Nanobody variants against a nuclear transport factor 2 family protein

The target is a nuclear transport factor 2 family protein from a Chloroflexota bacterium, possibly a single domain of it. The site is a largely helical surface with adjoining loops, and the binder is a nanobody. None of these binders has been made or assayed, so all structures and outcomes are computed predictions.

Target sequence: MTATTALLEAADQFAQDLISNNIAGLMPVFTPVGIGQAMALQAQPDSAEGSESFEIEDQGDNLLHITFRGPESAGGDGTIFTQWVEVEGLWKVDAIGRVE

Starting nanobody sequence: QVQLQESGGGLVQAGGSLRLSCAASGRIFSDEIMAWFRQTPGKEREFVAAIDLPLGRTLYADSVKGRLTISRGNAKNTVSLQMNVLKPDDTAVYYCAALEDVDNKATVYWGQGTQVTVSS

Computed backbone of the complex, before any changes:
């Protein structure tokens, strides 16, 4: 299934919050499973730190890849996957990790 | 350097209660999330509960909802985990964790853990 506009808007805000290290904004976006995986990653992929931009690629079934780009980013290694679920009308990240 | 210190672990009978506490020392934080994880031998750490200290918003794993409660502690930068109706399956090392923005990098700090053992 193709991601809805609402999901893409949520993912856009999520990526912006990762770039700006808006920890307070990030917490409510995760489910319990998602926040556990995010904290196990030892914070964020290094590519989000210092990034200028990002690209979201819809993988279907509410799975989105987010690639971060900055002055020193090489691509590839700066891509995370995010699996999204809708909880009480709000989109939440239920799984997160690096794409290798 | 942030240091996390857990306390309150121990041995308790099934159906009993324990209250864990975690205190963060070091830099003062304005956007701190604190959490509890637990780990049994041979498994990955499992998320238990988290709290957004500035706003008081909480999040719980489904396996503990209604039995465990995370709250702000009495002291600044302290959280508690009230554990009720404990089951043998709750036996684990409980780790306090803090997620912080350090020099524009989200950083996770872990405590050393406190053992909780629930006997049948």
């Amino acid at each position: 299934m193709t991601a809805t506009t609402a999901l893409l808007e949520a993912a856009d805000q999520f990526a912006q919050d990762l770039i700006s290290n808006n920890i307070a904004g990030l917490m409510p976006v995760f489910t319990p499973v998602g926040i556990g995986q995010a904290m196990a990653l030892q914070a964020q992929p290094d590519s989000a730190e210092g990034s200028e931009s990002f690209e979201i690629e819809d993988q279907g079934d509410n799975l989105l890849h987010i690639t971060f780009r900055g002055p020193e980013s090489a691509g590839g290694d700066g891509t995370i996957f995010t699996q999204w679920v809708e909880v009480e009308g709000l989109w939440k990240v239920d799984a997160i990790g690096r794409v290798e | 350097q942030v240091q996390l210190q857990e306390s309150g672990g121990g041995l308790v009978q099934a159906g009993g209660s324990l209250r864990l506490s975690c205190a963060a020392s070091g830099r003062i934080f304005s956007d701190e999330i604190m959490a509890w994880f637990r780990q049994t031998p041979g498994k990955e750490r499992e998320f238990v509960a988290a709290i957004d200290l500035p706003l008081g918003r909480t999040l719980y794993a489904d396996s503990v909802k209604g039995r465990l409660t995370i709250s702000r502690g009495n002291a600044k930068n302290t959280v508690s985990l009230q554990m009720n109706v404990l089951k043998p399956d709750d036996t684990a090392v409980y780790y306090c964790a803090a997620l912080e923005d350090v020099d524009n990098k989200a950083t996770v700090y872990w405590g050393q853990g406190t053992q909780v053992t629930v006997s049948s």

Numbering runs sequentially along each chain, without an antibody scheme. At the start, the nanobody's three binding loops (CDR1, CDR2 and CDR3) and its framework residues Phe37 and Phe47 cover a mostly nonpolar target patch that includes Ile23, Met27, Pro32, Ile35 and Met39. Every swap is in the binder, and each variant is built on and compared with the template, meaning the best design so far.

1. Do Arg57→Lys and Leu59→Tyr, both in CDR2, help or hurt? Result: They are predicted to hurt. In the template, Arg57 hydrogen-bonds to the backbone of target Ala24 and rests on Pro28, while Leu59 lies against target Pro32 and Ile35. Lysine is shorter than arginine, and tyrosine is bulkier and more polar than leucine. The variant has no reliable pose, and either swap could be responsible.

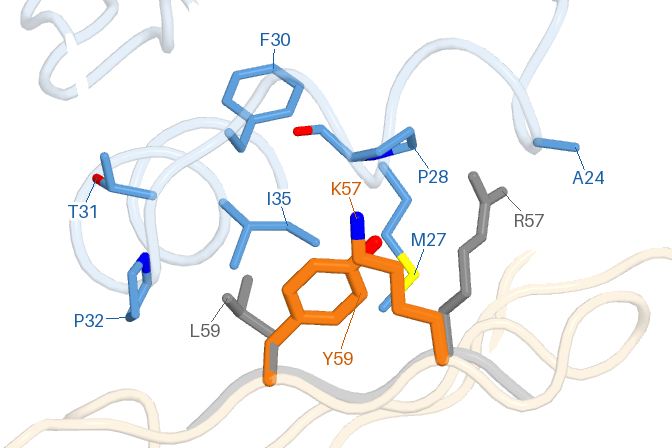
Leu59→Tyr and Arg57→Lys are overlaid on the template's pose near target Ala24, Pro28, Pro32 and Ile35, with old side chains gray, new ones orange and target residues blue. Each close-up shows one of several predicted models, with close polar atoms joined by dashes; only those that persist from model to model count as bonds in the text.

2. What do Asp101→Ser and Val108→His, both in CDR3, do to binding? Result: They impair predicted binding. Asp101 only grazes target Asn21 and Ile23, whereas Val108 sits against target Met39. A histidine ring may fit poorly there, but the variant's placement is uncertain and the two effects cannot be separated.

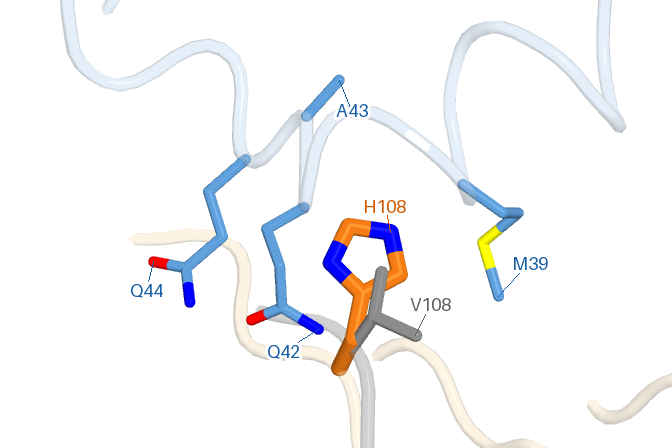
Val108→His is shown with target Met39, Gln42, Ala43 and Gln44.

3. Is binding compromised by Leu59→Tyr with Val108→Leu? Result: Yes, according to the prediction. Both swaps enlarge side chains that already touch the target, at Pro32 and Ile35 for the first and at Met39 for the second. Crowding is plausible, though no dependable pose emerges to show it.

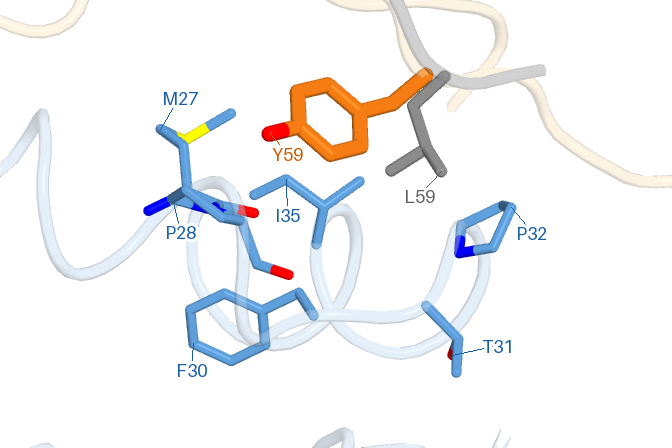
Leu59→Tyr is shown with target Met27, Pro32 and Ile35.

4. What is the impact of Ala35→Trp in CDR1 and Lys105→Ser in CDR3? Result: Predicted binding strength decreases. Ala35 meets target Met39 with just a methyl group, which suggests little room for tryptophan. Serine also removes the positive side chain lying against target Glu49. The complex cannot be modelled with confidence, so both explanations remain inferences.

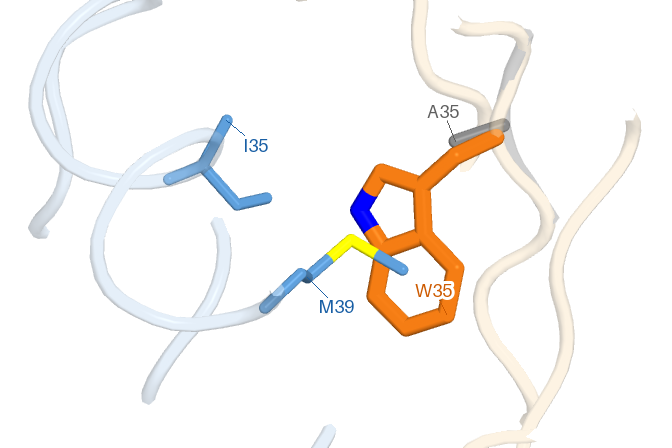
Ala35→Trp is overlaid on the template's pose beside target Ile35 and Met39.

5. What outcome is expected from Lys105→Arg alone? Result: Binding is likely impaired relative to the template. Lys105 lies against target Glu49, and arginine keeps its positive charge, yet the variant finds no convincing pose. The contacts do not explain why such a conservative swap fares poorly here.

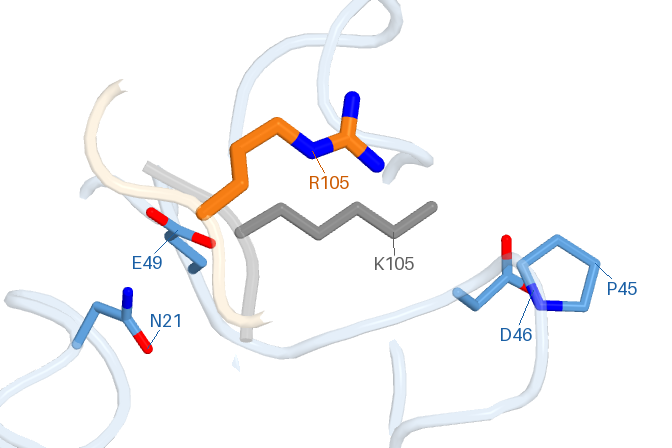
Lys105→Arg is shown with target Asn21, Pro45, Asp46 and Glu49.

6. Does Pro54→Glu in CDR2 represent an improvement? Result: No, it is a predicted regression. Pro54 has no persistent contact with the target, and the glutamate variant cannot be placed reliably. Proline restricts the backbone, so it may help by holding the loop's shape, although the added negative charge could also matter.

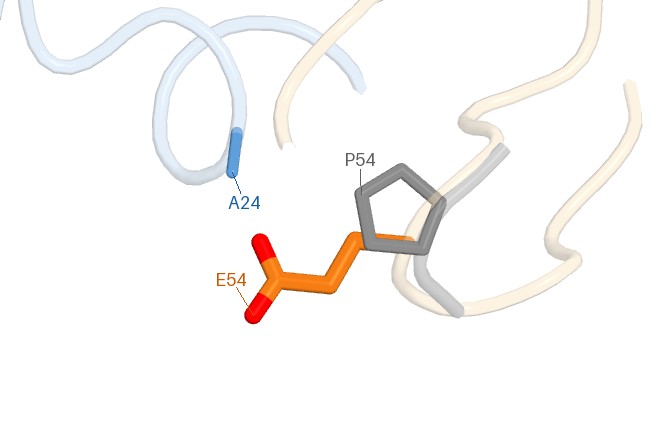
Pro54→Glu is overlaid on the template's pose near target Ala24.

7. Does Val108→Thr help or hurt? Result: It helps predicted binding, and this variant becomes the template. Threonine has nearly the shape of valine, with a hydroxyl in place of one methyl. It keeps the packing on target Met39, adds a hydrogen bond to that residue's backbone and reaches target Gln42. The backbone of binder Lys105 also gains a hydrogen bond to target Glu49. The benefit probably comes from adding a polar bond without adding bulk.

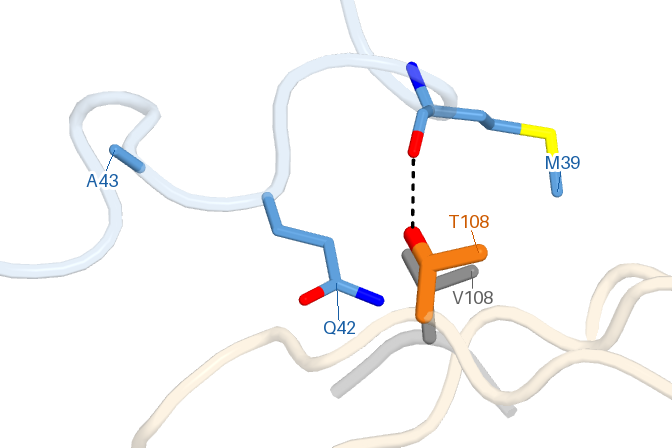
Val108→Thr is shown with target Met39, Gln42 and Ala43.

8. What does Asp52→Glu in CDR2 do to binding? Result: It impairs modelled binding. In this template Asp52 just brushes target Ala24 and Met27, and the longer glutamate presses against both. Meanwhile, binder Asn104 loses its contact with target Glu49. More contact need not be better, perhaps because it pushes a carboxylate onto a nonpolar surface.

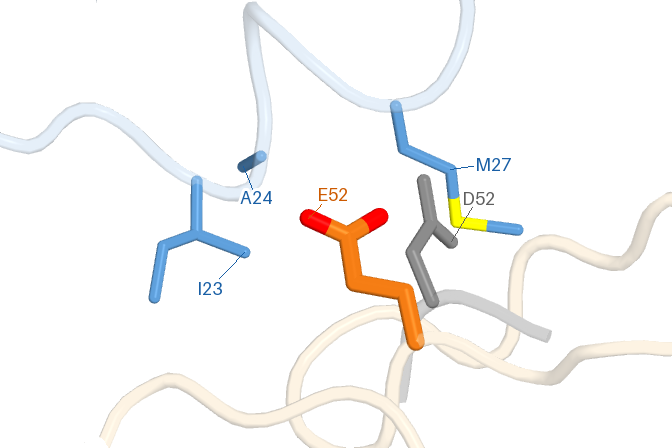
Asp52→Glu is shown with target Ile23, Ala24 and Met27.

9. Is binding compromised by Ala35→Trp with Ala106→Tyr in CDR3? Result: Yes, the predicted loss is large. Ala35 touches target Met39, while Ala106 lies at the fringe of target Asn21, Ile23 and Glu49. With aromatic rings at both positions, no trustworthy pose remains. Both variants carrying Trp35 fare poorly, which fits a tight space at Met39, but neither tests it alone.

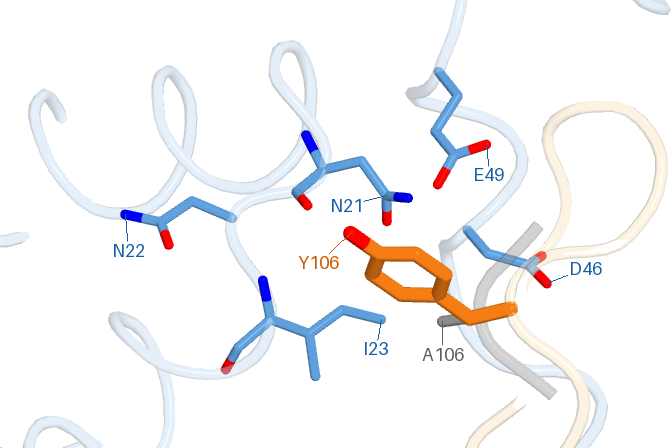
Ala106→Tyr is overlaid on the template's pose among target Asn21, Ile23, Asp46 and Glu49.

10. What is the impact of Lys105→Arg with Ala106→Leu? Result: Predicted binding strength increases greatly, and both swaps enter the template. Leu106 settles against target Asn21 and Ile23, which alanine hardly reaches. Position 105 gives up its backbone hydrogen bond to target Glu49, and the arginine only skims target Asn21 and Asp46. Elsewhere, the backbone of binder Asn104 gains a hydrogen bond to target Asn21, and binder Asp101 no longer sits near the like charge of target Glu49. Better filling and less repulsion plausibly contribute. Arg105 alone scores poorly on the starting design, but Leu106 is never tested alone, so the gain belongs to the pair.

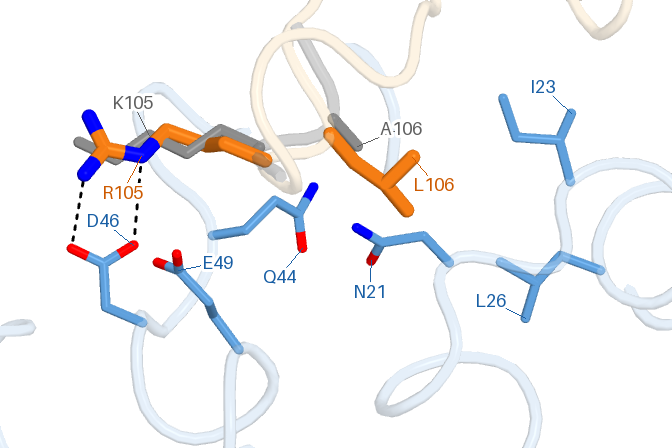
Ala106→Leu and Lys105→Arg are shown with target Asn21, Ile23, Gln44, Asp46 and Glu49.

11. What outcome is expected from Glu32→Arg in CDR1 with Asn104→Gly in CDR3? Result: Binding is likely improved, and this variant is the new template. Position 32 makes only glancing contact with target Ile23 before and after. Gly104 keeps the hydrogen bond to target Asn21, which uses the binder's backbone and needs no side chain. These unchanged contacts do not explain the gain. Glycine's flexibility or a more positive charge facing an acidic target might contribute.

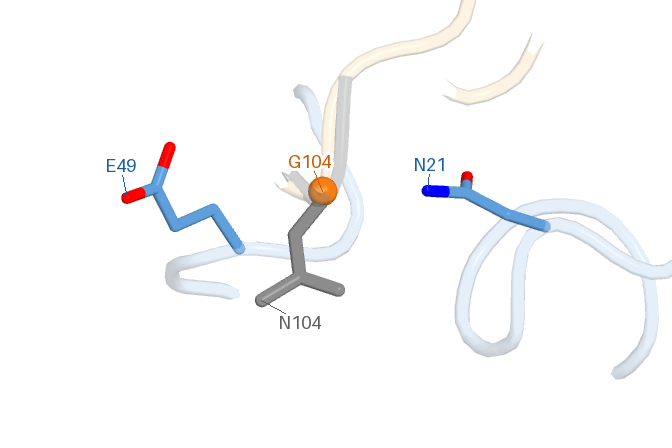
Asn104→Gly is shown with target Asn21 and Glu49.

12. Does Leu59→Phe with Asp101→Glu represent an improvement? Result: No, the prediction is a regression. Phe59 keeps target Ile35 but trades Pro32 for Met27. Glu101 packs against and hydrogen-bonds to target Asn21, just as Asp101 does in this template. Binder Asp52 loses its contact with target Met27, and binder Ile33 loses target Met39. The ring may disturb neighboring packing, though the glutamate cannot be ruled out.

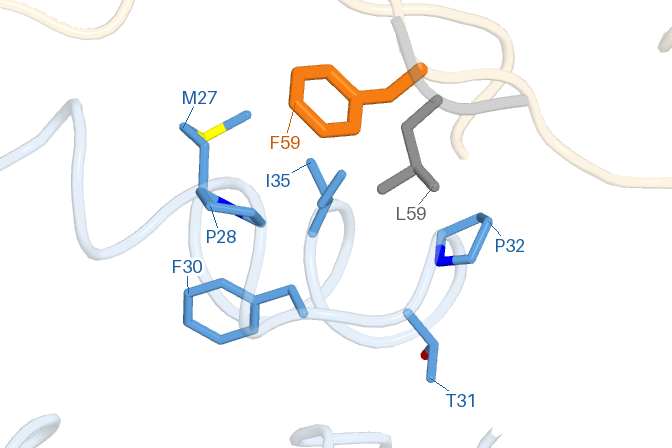
Leu59→Phe is shown with target Met27, Pro32 and Ile35.

13. Do Leu59→Phe and Arg105→Asn help or hurt? Result: They are predicted to hurt badly. Phe59 again shifts from target Pro32 to Met27, and binder Asp52 again loses Met27. In this template Arg105 forms a salt bridge with target Glu49, whereas the short, neutral asparagine makes only faint contact with target Asn21 and Glu49. The larger drop than in the previous variant suggests that the salt bridge matters, although neither swap is isolated.

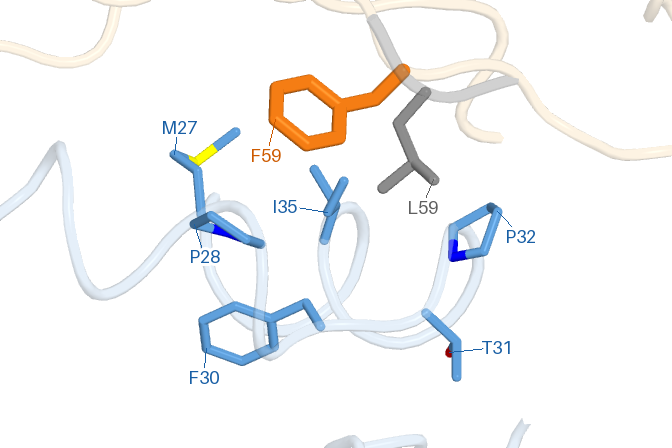
Leu59→Phe is shown beside target Met27, Pro28, Pro32 and Ile35.

14. What do Arg57→His and Asp101→Gly do to binding? Result: They sharply impair predicted binding. His57 loses arginine's hydrogen bond to the backbone of target Ala24 and scarcely reaches Met27 and Pro28. Gly101 loses the hydrogen bond and packing at target Asn21. The binder shifts: its Asp31 now bonds to the target Ala24 backbone, its Leu99 replaces its Ile33 on target Met39, and its Leu106 moves from target Asn21 to Leu18. The new contacts apparently cannot make up for two lost polar anchors.

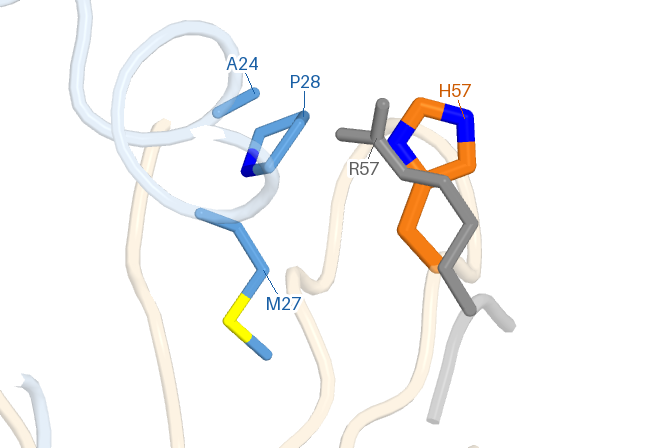
Arg57→His is shown with target Ala24, Met27 and Pro28.

15. Is binding compromised by Arg32→Leu? Result: Yes, modelled binding weakens. Leucine, like arginine, hardly meets target Ile23, so the differences lie elsewhere. Binder Pro54 and Leu55 gain contact with target Ala24, binder Leu99 takes over from Ile33 on target Met39, and binder Asp101 lets go of target Asn21. Position 32 seems to act indirectly, perhaps through charge or loop placement.

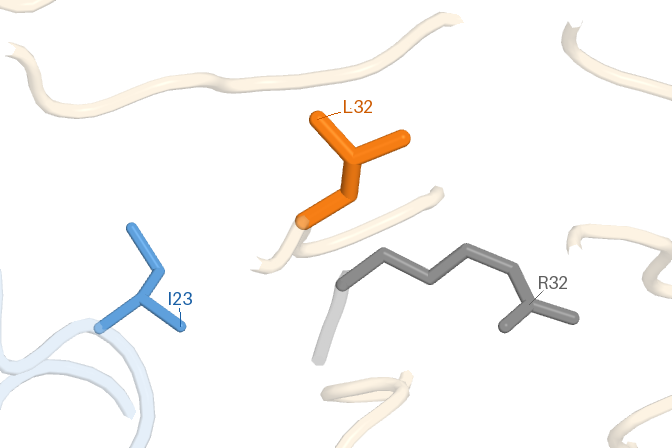
Arg32→Leu is shown with target Ile23.

16. What is the impact of Arg57→Glu with Leu106→Ile? Result: Computed binding strength decreases steeply. Glutamate cannot donate arginine's hydrogen bond to the target Ala24 backbone, and it leaves target Pro28 for a light touch on Met27. Ile106 retains target Asn21 and Ile23 but misses Gln44, which leucine reaches in this template. Binder Ile33 also loses target Met39, and binder Asp101 loses its hydrogen bond to target Asn21. The charge reversal is a plausible cause, but isoleucine's different branching may share the blame.

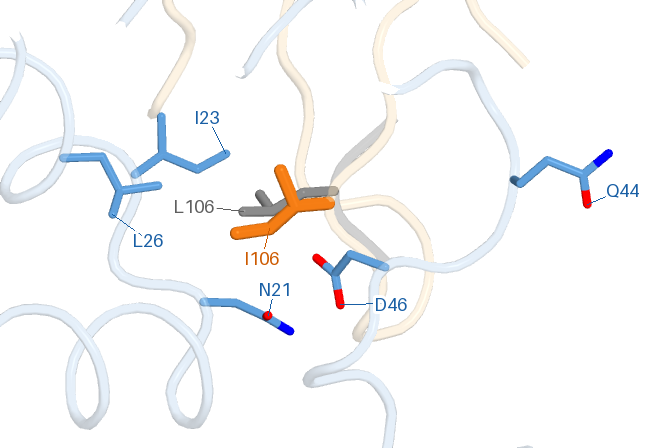
Leu106→Ile is shown with target Asn21, Ile23, Leu26 and Gln44.

17. What outcome is expected from Ile33→Met in CDR1 with Leu106→Ala? Result: Binding is likely much impaired. Met33 keeps target Met27, Ile35 and Met39 but loses Ile23. Ala106 withdraws from target Asn21, Ile23 and Gln44 and merely grazes Gln42 and Ala43. Binder Gly104 loses its hydrogen bond to target Asn21, binder Asp101 leaves Asn21 and approaches the like-charged target Glu49, and binder Phe47 loses target Gly36. Both swaps uncover target Ile23, and the changes in CDR3 suggest that leucine helps seat the loop.

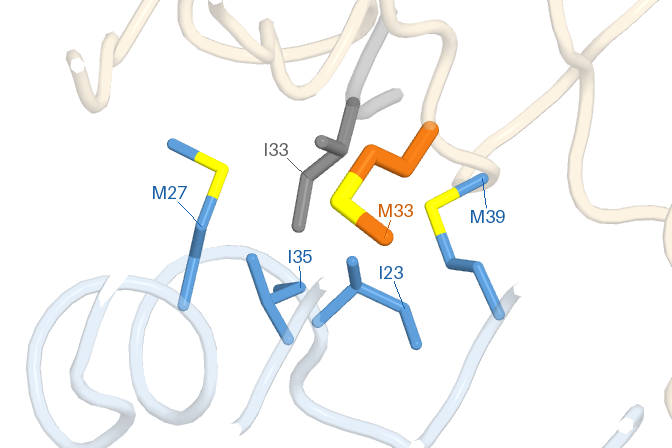
Ile33→Met is shown with target Ile23, Met27, Ile35 and Met39.

The best design overall is variant 11, which carries Glu32→Arg, Asn104→Gly, Lys105→Arg, Ala106→Leu and Val108→Thr. It is predicted to bind far better than the starting design, with a confidently modelled interface.

Final nanobody sequence: QVQLQESGGGLVQAGGSLRLSCAASGRIFSDRIMAWFRQTPGKEREFVAAIDLPLGRTLYADSVKGRLTISRGNAKNTVSLQMNVLKPDDTAVYYCAALEDVDGRLTTYWGQGTQVTVSS

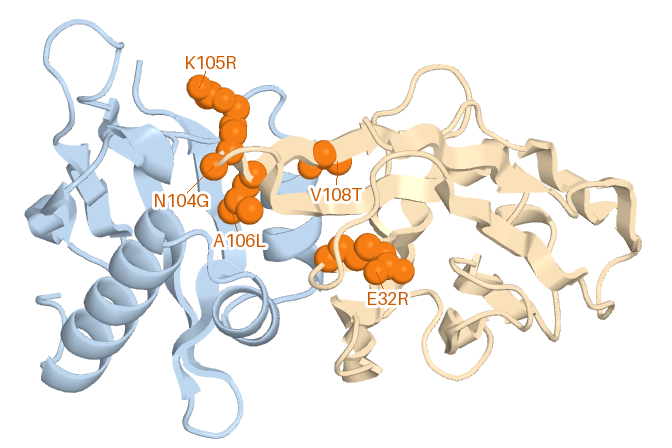
The whole final complex is shown with the target pale blue, the binder pale orange and the side chains that differ from the start as orange spheres.

For this target, the predictions favor a closely fitted nonpolar core. Binder Ile33 spans target Ile23, Met27, Ile35 and Met39, with a small Ala35 also against Met39. Framework Phe37 and Phe47, never varied here, cover the target helix from Pro32 to Met39. Leucine suits binder position 59, over target Pro32 and Ile35, and position 106, against target Asn21, Ile23 and Gln44.

Around that core, they favor well-placed polar groups. Binder Arg57 and Thr108 hydrogen-bond to the target backbone at Ala24 and Met39, respectively. Binder Asp101 and the backbone of Gly104 hold target Asn21, and binder Arg105, in the company of Leu106, pairs with target Glu49. Binder Pro54 and Arg32 are worth keeping despite making little contact.

They disfavor lengthening binder Asp52 or letting an acidic side chain approach target Glu49. Variants with aromatic rings at binder positions 35 or 59, larger residues at 108, or replacements for Arg57 also fare worse, but those swaps always come with another, so these cautions are less certain.